The target was a serine/threonine protein phosphatase 2A regulatory subunit.

Target sequence: MGLLKFWPKTHSPKEVMFLNELEEILDVIEPSEFVKVQEPLFRQLAKCVSSPHFQVAERALYYWNNEYIMSLISDNAAKILPIMFPALYKNSKSHWNKTIHGLIYNALKLFMEMNQKLFDDCTQQYKAEKQKEKYKLKEREEIWHKIEELARQNPQVQHSPVLSSSPVSSSH

Starting antibody Fv, numbered sequentially along each chain: VH: EVQLEESGGGLVTPGGSLRLSCAASGYTISDYDSSWVRQTPEKRLEWVAFIDYVEDETSYPDTVKGRFTISRDDAKNTLYLQMSSLQSEDTAMYYCTRDQLLMIEYWGRGTTLTVSS VL: QAVVTQESALTTSPGETVTLTCRSSTGAITEYDFVNWVQEKPDHLFTGLIGATSDRFAGVPVRFSGSLIGGKAALTITGAQTEDEAIYFCALVSPGGAVFGGGTKLTVL

Backbone model:
Amino acid sequence: MGLLKFWPKTHSPKEVMFLNELEEILDVIEPSEFVKVQEPLFRQLAKCVSSPHFQVAERALYYWNNEYIMSLISDNAAKILPIMFPALYKNSKSHWNKTIHGLIYNALKLFMEMNQKLFDDCTQQYKAEKQKEKYKLKEREEIWHKIEELARQNPQVQHSPVLSSSPVSSSH
Amino acid sequence: EVQLEESGGGLVTPGGSLRLSCAASGYTISDYDSSWVRQTPEKRLEWVAFIDYVEDETSYPDTVKGRFTISRDDAKNTLYLQMSSLQSEDTAMYYCTRDQLLMIEYWGRGTTLTVSS
Amino acid sequence: QAVVTQESALTTSPGETVTLTCRSSTGAITEYDFVNWVQEKPDHLFTGLIGATSDRFAGVPVRFSGSLIGGKAALTITGAQTEDEAIYFCALVSPGGAVFGGGTKLTVL
């Protein structure tokens, strides 16, 4: 659908309007048409769940209250749930708004009830990705330490931008 | 059959330290969230510690923060509560729980901590 | 912090329907408070009954049901049995912890 093409590239409060339009389209979409667009659609929905704009995250999470959309998700869970799980779980631990918090846990509960094995697999994959990120950060810190030691042995390096940069990592 | 068995309770003087253990069987402890809940002599239930199983993030109420530490040994399938600077109001029966998505389904049998002069 | 209030005691008879309630000092209880109901029987035996307002845990008899009524959480026992004599706690649960009510002692005569 063309709606994804024109979706704001950065987080914006205006995304609520796009989410309203998208739900109207999904309410009448044929399942065979849904399958063709489900992955980019749910990648966009996952970004909305992670939005710093409360209204955008809330609107995205209300999709889990739509019976027809949930039936489409259930029929395609193997593709959709792995896309949604990282956004749902990450935001479940740190969201400041109690209503958003509750909506996220409700979505996670519905996910688990829909397919327990897939839920467990997504959890283990998320756990593994977090360990991988931790290892990358440790590796970068070791590289920065080595660069700092070389700089102490070579005065000409003191003004290098590399030495003035901290390892910014991070990610989420 | 999920079972949780606490141990390590006893009598401690104020200011003392004690570690509680919770042995889990019938499931892998690293696949679920875990909590410690205590029941005071007044029969009030109070949550005192939580650890999530994905990132091992912990949380505590202000009443015990800085004094209590929850931890997990996955190789032994065991949950711990390390308590320090114990006070008389910490006297209670301590239970471990298996949690998932804010649902507290399984409780242990409890172990008693008494803090008294 | 919220104060969670329950009836201190209720009495019923075998076969009767009884409803225990749970109220929060901070306002109406919603499904986003993730209400849990826990049963305590003699010798400190705690058993989870219901989570997420209405989800009965495995092995819990169908006579136990959870709901929201008039801004309160409710545990309804339809056709109470003598073994249902116990103390029942509700809890409002969030990632920042759980807040328990004072418990309701249910007597079945």

All structures and binding effects here are a model's best guesses, and none was measured.

## Heavy-chain Y53L + light-chain P95A

Heavy-chain Tyr53 hydrogen-bonded to the target's Thr123 and, through backbone, Lys127, while light-chain Pro95 rested on the target's His101 and Tyr105. Benchmarked against the starting design, this variant ranked higher for predicted binding and became the current lead.

Leu53 packed against Thr123 and Lys127, and Ala95 only grazed the target. Heavy-chain Asp52 lost its hydrogen bond to the target's Tyr89, and heavy-chain Glu55 its salt bridge to Lys130. Leucine may have suited the nonpolar parts of threonine and lysine, but the contacts didn't clearly explain the gain.

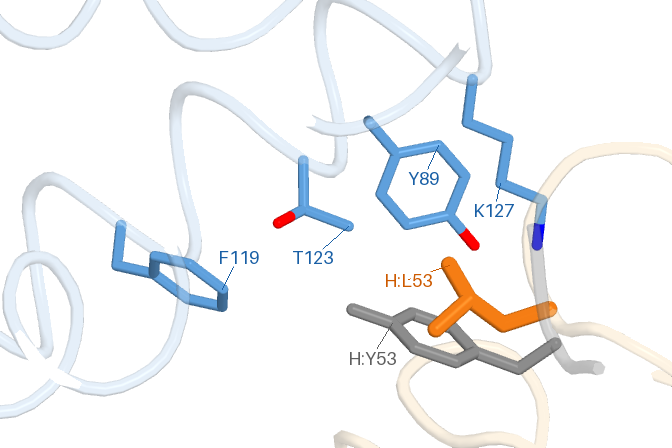
Heavy-chain Y53L near the target's Tyr89, Thr123 and Lys127, with the old side chain gray, the new one orange and target residues blue. Dashes in these pictures mark polar contacts in a single prediction; the text counts only contacts that most of the models share.

## Light-chain Y32F + D55W

Light-chain Tyr32 lay against the target's Gly102 and Leu103, and light-chain Asp55 formed a salt bridge with Lys109 while sitting near the like-charged Glu113. Per the model, the pair probably left recognition intact, so the lead stayed.

Phe32 kept the same packing, and Trp55 covered Lys109, Met112 and Glu113. Added packing and relief from repulsion may have offset the lost salt bridge.

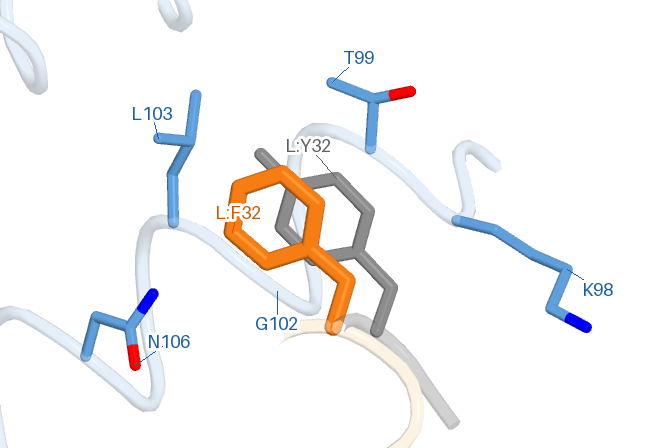
Light-chain Y32F beside the target's Gly102 and Leu103.

## Heavy-chain S30Y + D33R

Heavy-chain Ser30 made a backbone hydrogen bond to the target's Lys127, and heavy-chain Asp33 just brushed Tyr89. In a word, the prediction was neutral, and neither swap was kept.

Tyr30 retained the bond and added packing on Lys127, while Arg33 found no stable partner. Hydrogen bonds formed from heavy-chain Asp52 and light-chain Ala95 to the target's Tyr89 and His101. Both swapped side chains seemed peripheral.

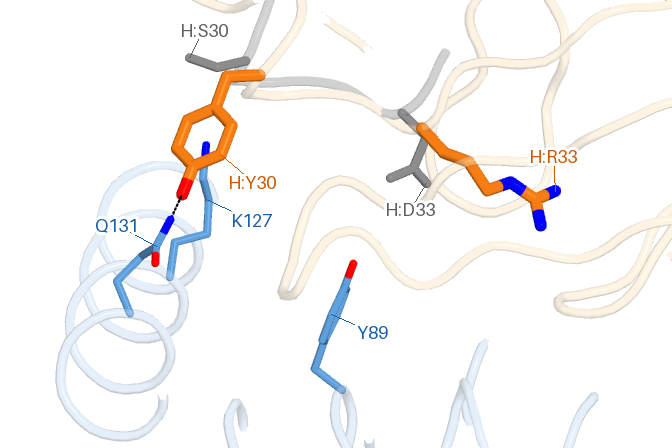
Heavy-chain S30Y + D33R with the target's Tyr89 and Lys127.

## Heavy-chain L53W + L102V

Heavy-chain Leu53 sat against the target's Thr123 and Lys127, and heavy-chain Leu102 against Tyr105. The combination was a large predicted loss for binding and was dropped.

Trp53 reached Gln124 as well and made a backbone hydrogen bond to Lys127, Val102 still met Tyr105, and heavy-chain Asp52 regained its bond to Tyr89. These contacts didn't account for the loss, though the bulky indole or the shorter valine could have fitted poorly.

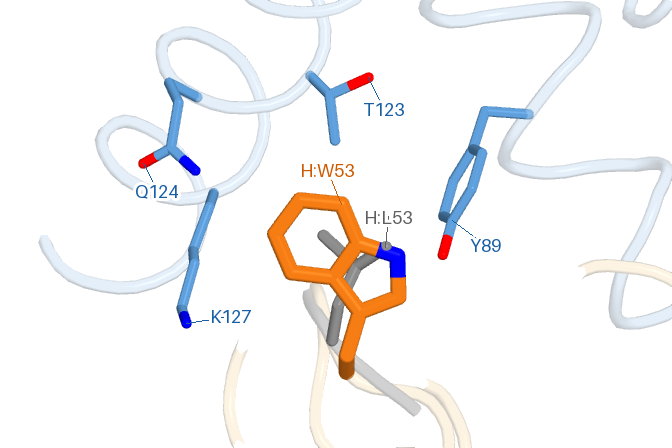
Heavy-chain L53W among the target's Thr123, Gln124 and Lys127.

## Heavy-chain D31P + light-chain D55S

Heavy-chain Asp31 hydrogen-bonded to the target's Gln124, and light-chain Asp55 paired with Lys109. The variant ranked level with the current lead for modelled binding and did not replace it.

Pro31 packed on Thr123 and Gln124, Ser55 made little contact, and heavy-chain Asp74 gained a salt bridge to the target's Lys127. Neither original aspartate looked essential.

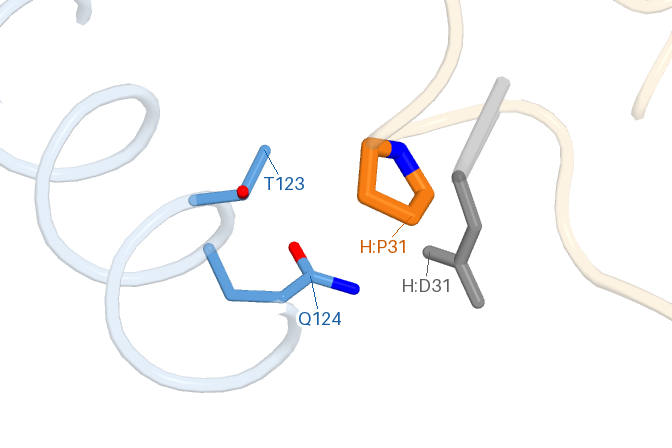
Heavy-chain D31P next to the target's Thr123 and Gln124.

## Heavy-chain L53G + light-chain F34Y

Heavy-chain Leu53 leaned on the target's Thr123 and Lys127, and light-chain Phe34 on Gly102 and Tyr105. According to the model, these swaps probably impaired recognition severely, and they were discarded.

Gly53 scarcely reached Lys127. Tyr34 kept its packing and added hydrogen bonds involving the target's Gly102 and Asn106, and heavy-chain Glu55 recovered its salt bridge to Lys130. Lost leucine packing and a floppier loop were plausible causes, though Tyr34 couldn't be cleared.

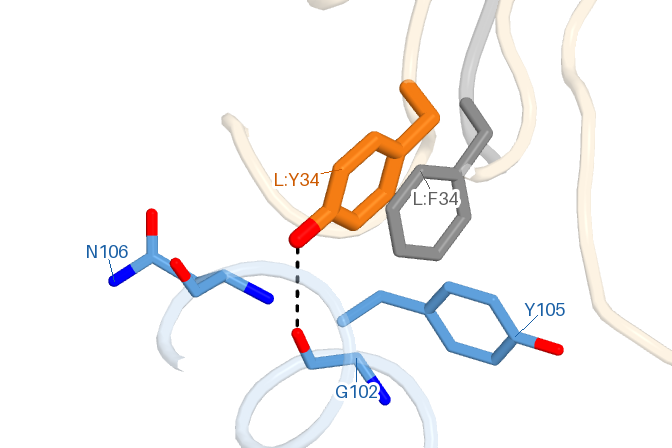
Light-chain F34Y facing the target's Gly102, Tyr105 and Asn106.

## Heavy-chain L53I + light-chain Y32A

Heavy-chain Leu53 contacted the target's Thr123 and Lys127, while light-chain Tyr32 covered Gly102 and Leu103. My one-word summary of the prediction would be worse, so the lead stood.

Ile53 traded Thr123 for Tyr89, and Ala32 merely grazed Lys98. Branching nearer the backbone may have redirected position 53, while alanine was probably too small to stand in for a ring.

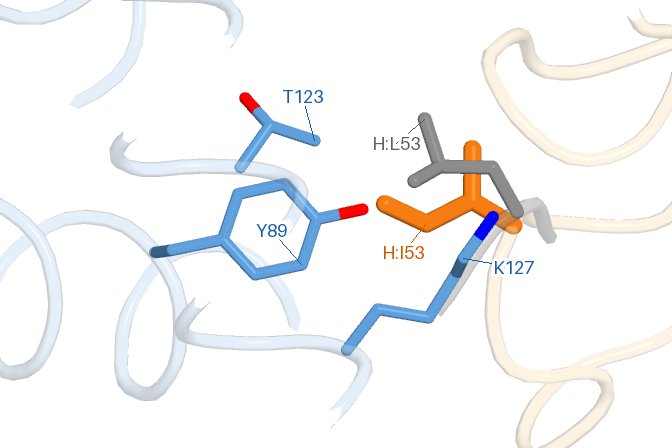
Heavy-chain L53I with the target's Tyr89, Thr123 and Lys127.

## Heavy-chain S30D + D52E

Heavy-chain Ser30 had its backbone bond to the target's Lys127, and heavy-chain Asp52 only skimmed Tyr89 and Lys93. The pair was computed to be binding-neutral and was left behind.

Asp30 added a salt bridge to Lys127, and the longer Glu52 bonded to Tyr89 and paired with Lys93. Surface charge pairs often gain little over contact with water, which may have applied here.

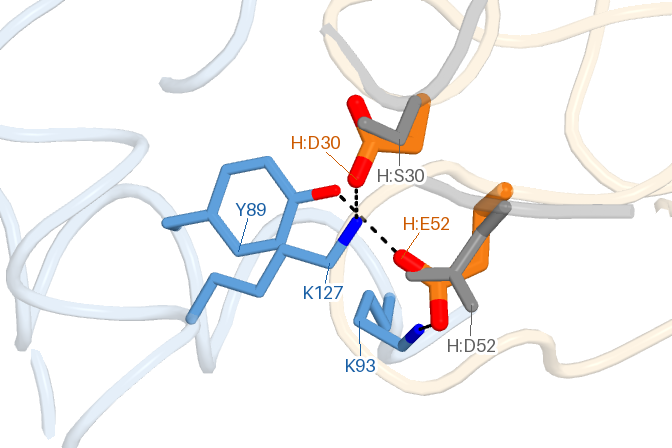
Heavy-chain D52E + S30D near the target's Tyr89, Lys93 and Lys127.

## Heavy-chain L101N + light-chain Y32D

Heavy-chain Leu101 nestled among the target's Tyr105, Leu108, Lys109, Met112 and Phe119, and light-chain Tyr32 lay on Gly102 and Leu103. Against the current lead, this variant ranked far lower for predicted binding and was rejected.

The model couldn't place the antibody reliably, so no new contacts could be read. Both swaps put small polar groups against largely nonpolar surfaces, probably shedding water without recovering the packing.

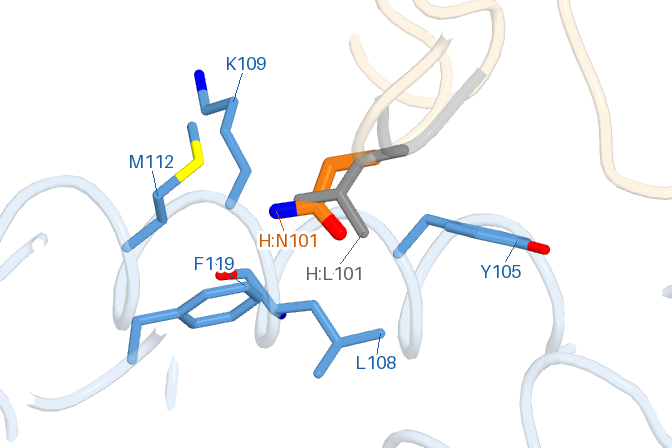
Heavy-chain L101N with the target's Tyr105, Leu108, Met112 and Phe119.

## Heavy-chain D31K + light-chain F34Q

Heavy-chain Asp31 was hydrogen-bonded to the target's Gln124, and light-chain Phe34 packed on Gly102 and Tyr105. Per the model, the pair probably enhanced recognition, and it became the current lead.

Lys31 lay against Gln124, while Gln34 made only glancing contact. Light-chain Tyr32 gained a hydrogen bond to the target's Tyr62 and now packed on Thr99 and Leu103. Removing the neighboring ring may have let it settle differently, but neither swap was tested alone.

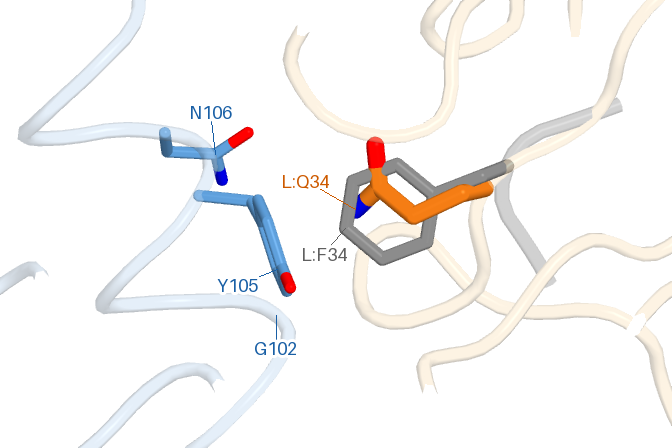
Light-chain F34Q opposite the target's Gly102, Tyr105 and Asn106.

## Heavy-chain V54I + L101W

Heavy-chain Val54 touched the target's Tyr89, Tyr126, Lys127 and Lys130, and heavy-chain Leu101 filled the hydrophobic patch around Leu108 and Met112. Put in one word, the computed result was worse, and the lead was unchanged.

Ile54 added Phe85 and Thr123, while Trp101 left Lys109 and reached Phe85 and Tyr89. Heavy-chain Asp52 and light-chain Gln34 also gained packing. With both enlarged residues reaching the same target rings, crowding was a possible cause.

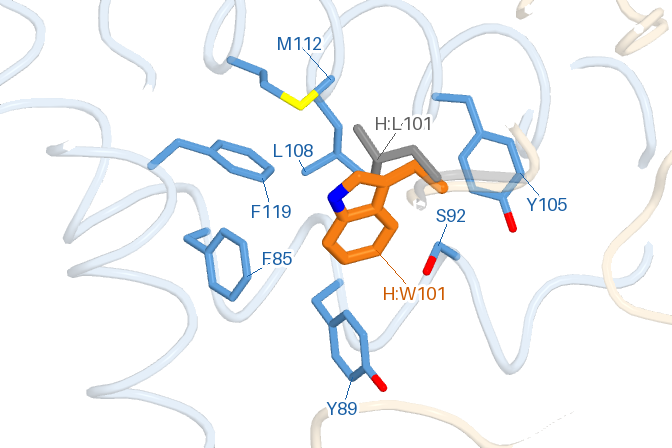
Heavy-chain L101W among the target's Phe85, Tyr89, Tyr105, Leu108, Met112 and Phe119.

## Heavy-chain V54I + E57D

Heavy-chain Val54 again started against the target's Tyr89, Tyr126, Lys127 and Lys130, while heavy-chain Glu57 had no lasting contact. These swaps were neutral for predicted binding and weren't adopted.

Ile54 added Thr123, and Asp57 formed a salt bridge with Lys93. Isoleucine thus looked tolerable, pointing to Trp101, alone or together with it, as the previous variant's problem.

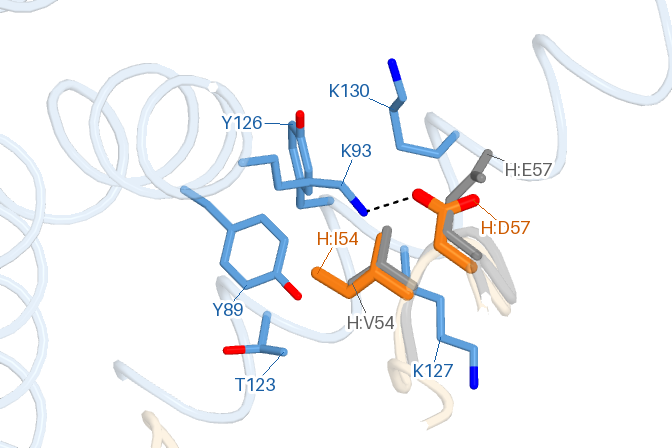
Heavy-chain V54I + E57D near the target's Tyr89, Lys93, Tyr126 and Lys130.

## Heavy-chain L53F + light-chain Y32G

Heavy-chain Leu53 packed on the target's Thr123 with a backbone bond to Lys127, and light-chain Tyr32 engaged Tyr62, Thr99 and Leu103. Benchmarked against the current lead, the variant ranked lower for modelled binding and was set aside.

Phe53 kept leucine's contacts and added packing on Lys127, whereas Gly32 hardly touched the target. Losing the ring at 32 was the more visible cost, although an aromatic at 53 may also have hurt.

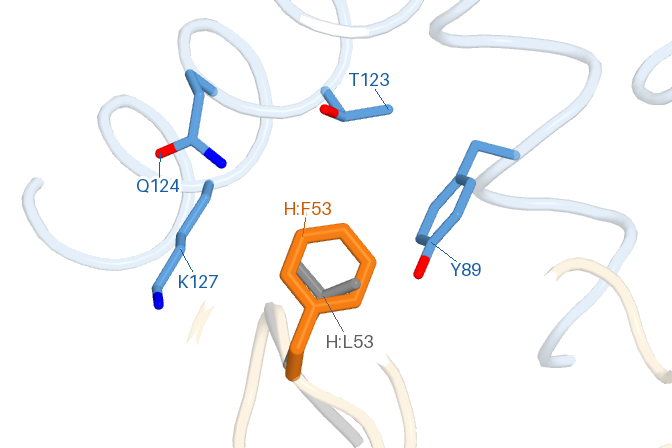
Heavy-chain L53F beside the target's Thr123 and Lys127.

## Light-chain Y32F + A52M

Light-chain Tyr32 bonded to the target's Tyr62 and packed on Thr99 and Leu103, while light-chain Ala52 touched Lys109. The model suggested that recognition was preserved, and the lead held.

Phe32 lost the hydrogen bond but covered Lys98, Thr99, Gly102 and Leu103, and Met52 extended to Tyr105. As with the earlier Y32F variant, the ring seemed to matter more than its hydroxyl.

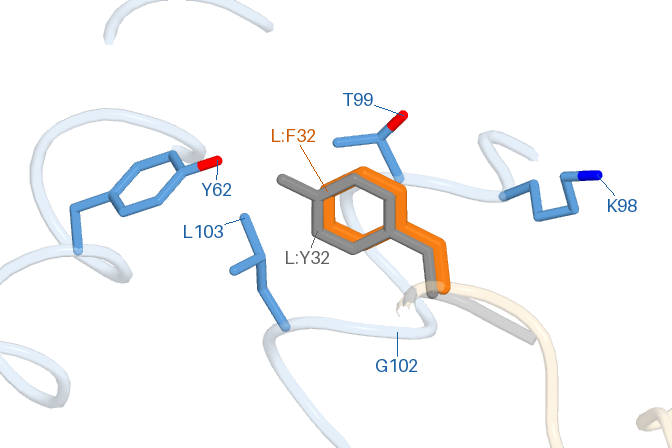
Light-chain Y32F with the target's Tyr62, Thr99 and Leu103.

## Heavy-chain L102I + light-chain T30Y

Heavy-chain Leu102 rested on the target's Tyr105, and light-chain Thr30 lightly touched Lys98. In a word, predicted binding was worse, so neither swap went forward.

Ile102 still met Tyr105, Tyr30 made no consistent contact, and light-chain Tyr32 lost its bond to Tyr62. Isoleucine, like valine earlier, branches close to the backbone and may have suited this loop poorly, though Tyr30 could also have disturbed Tyr32.

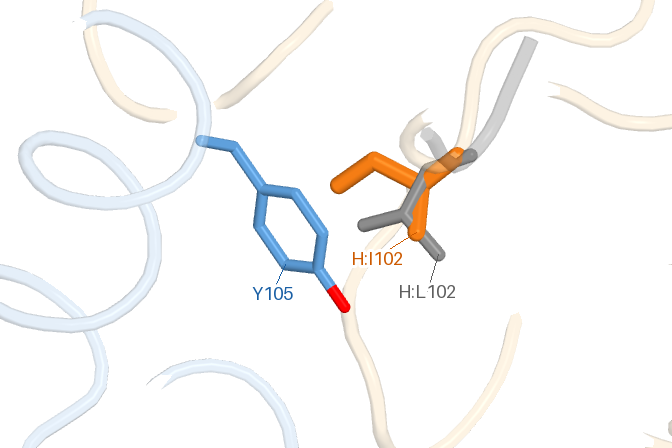
Heavy-chain L102I against the target's Tyr105.

## The overall best design

The best design carried heavy-chain D31K + Y53L and light-chain F34Q + P95A. It ranked far above the start for predicted binding, with moderate confidence in its modelled interface.

Final sequence: VH: EVQLEESGGGLVTPGGSLRLSCAASGYTISKYDSSWVRQTPEKRLEWVAFIDLVEDETSYPDTVKGRFTISRDDAKNTLYLQMSSLQSEDTAMYYCTRDQLLMIEYWGRGTTLTVSS VL: QAVVTQESALTTSPGETVTLTCRSSTGAITEYDQVNWVQEKPDHLFTGLIGATSDRFAGVPVRFSGSLIGGKAALTITGAQTEDEAIYFCALVSAGGAVFGGGTKLTVL

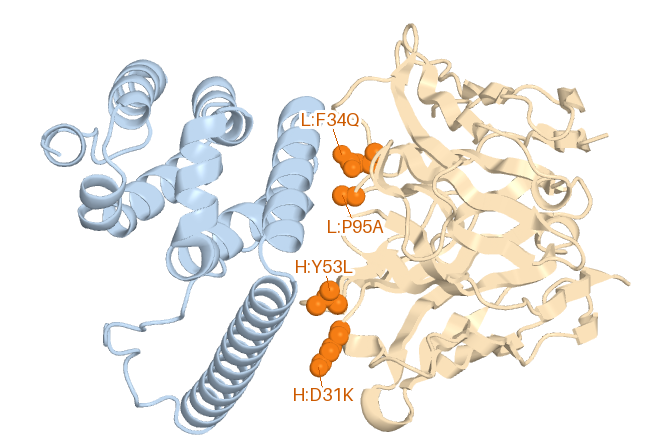
The whole final complex, with the target pale blue, the binder pale orange and side chains differing from the start as orange spheres.

Every variant paired two swaps, so single-position preferences remained inferences. The predictions favored leucine at heavy-chain 101, in the target's Tyr105, Leu108, Met112 and Phe119 patch, at heavy-chain 102 against Tyr105, and at heavy-chain 53 against Thr123. They also favored valine or isoleucine at heavy-chain 54 near the target's Tyr89 and Tyr126, and an aromatic ring at light-chain 32 over Leu103.

Heavy-chain Lys31 with light-chain Gln34 was a favored pairing, while extra salt bridges to the target's lysines brought no evident predicted gain. The modelled results argued against polar or oversized residues at heavy-chain 101, valine or isoleucine at 102, glycine, isoleucine or aromatics at 53, and small residues at light-chain 32.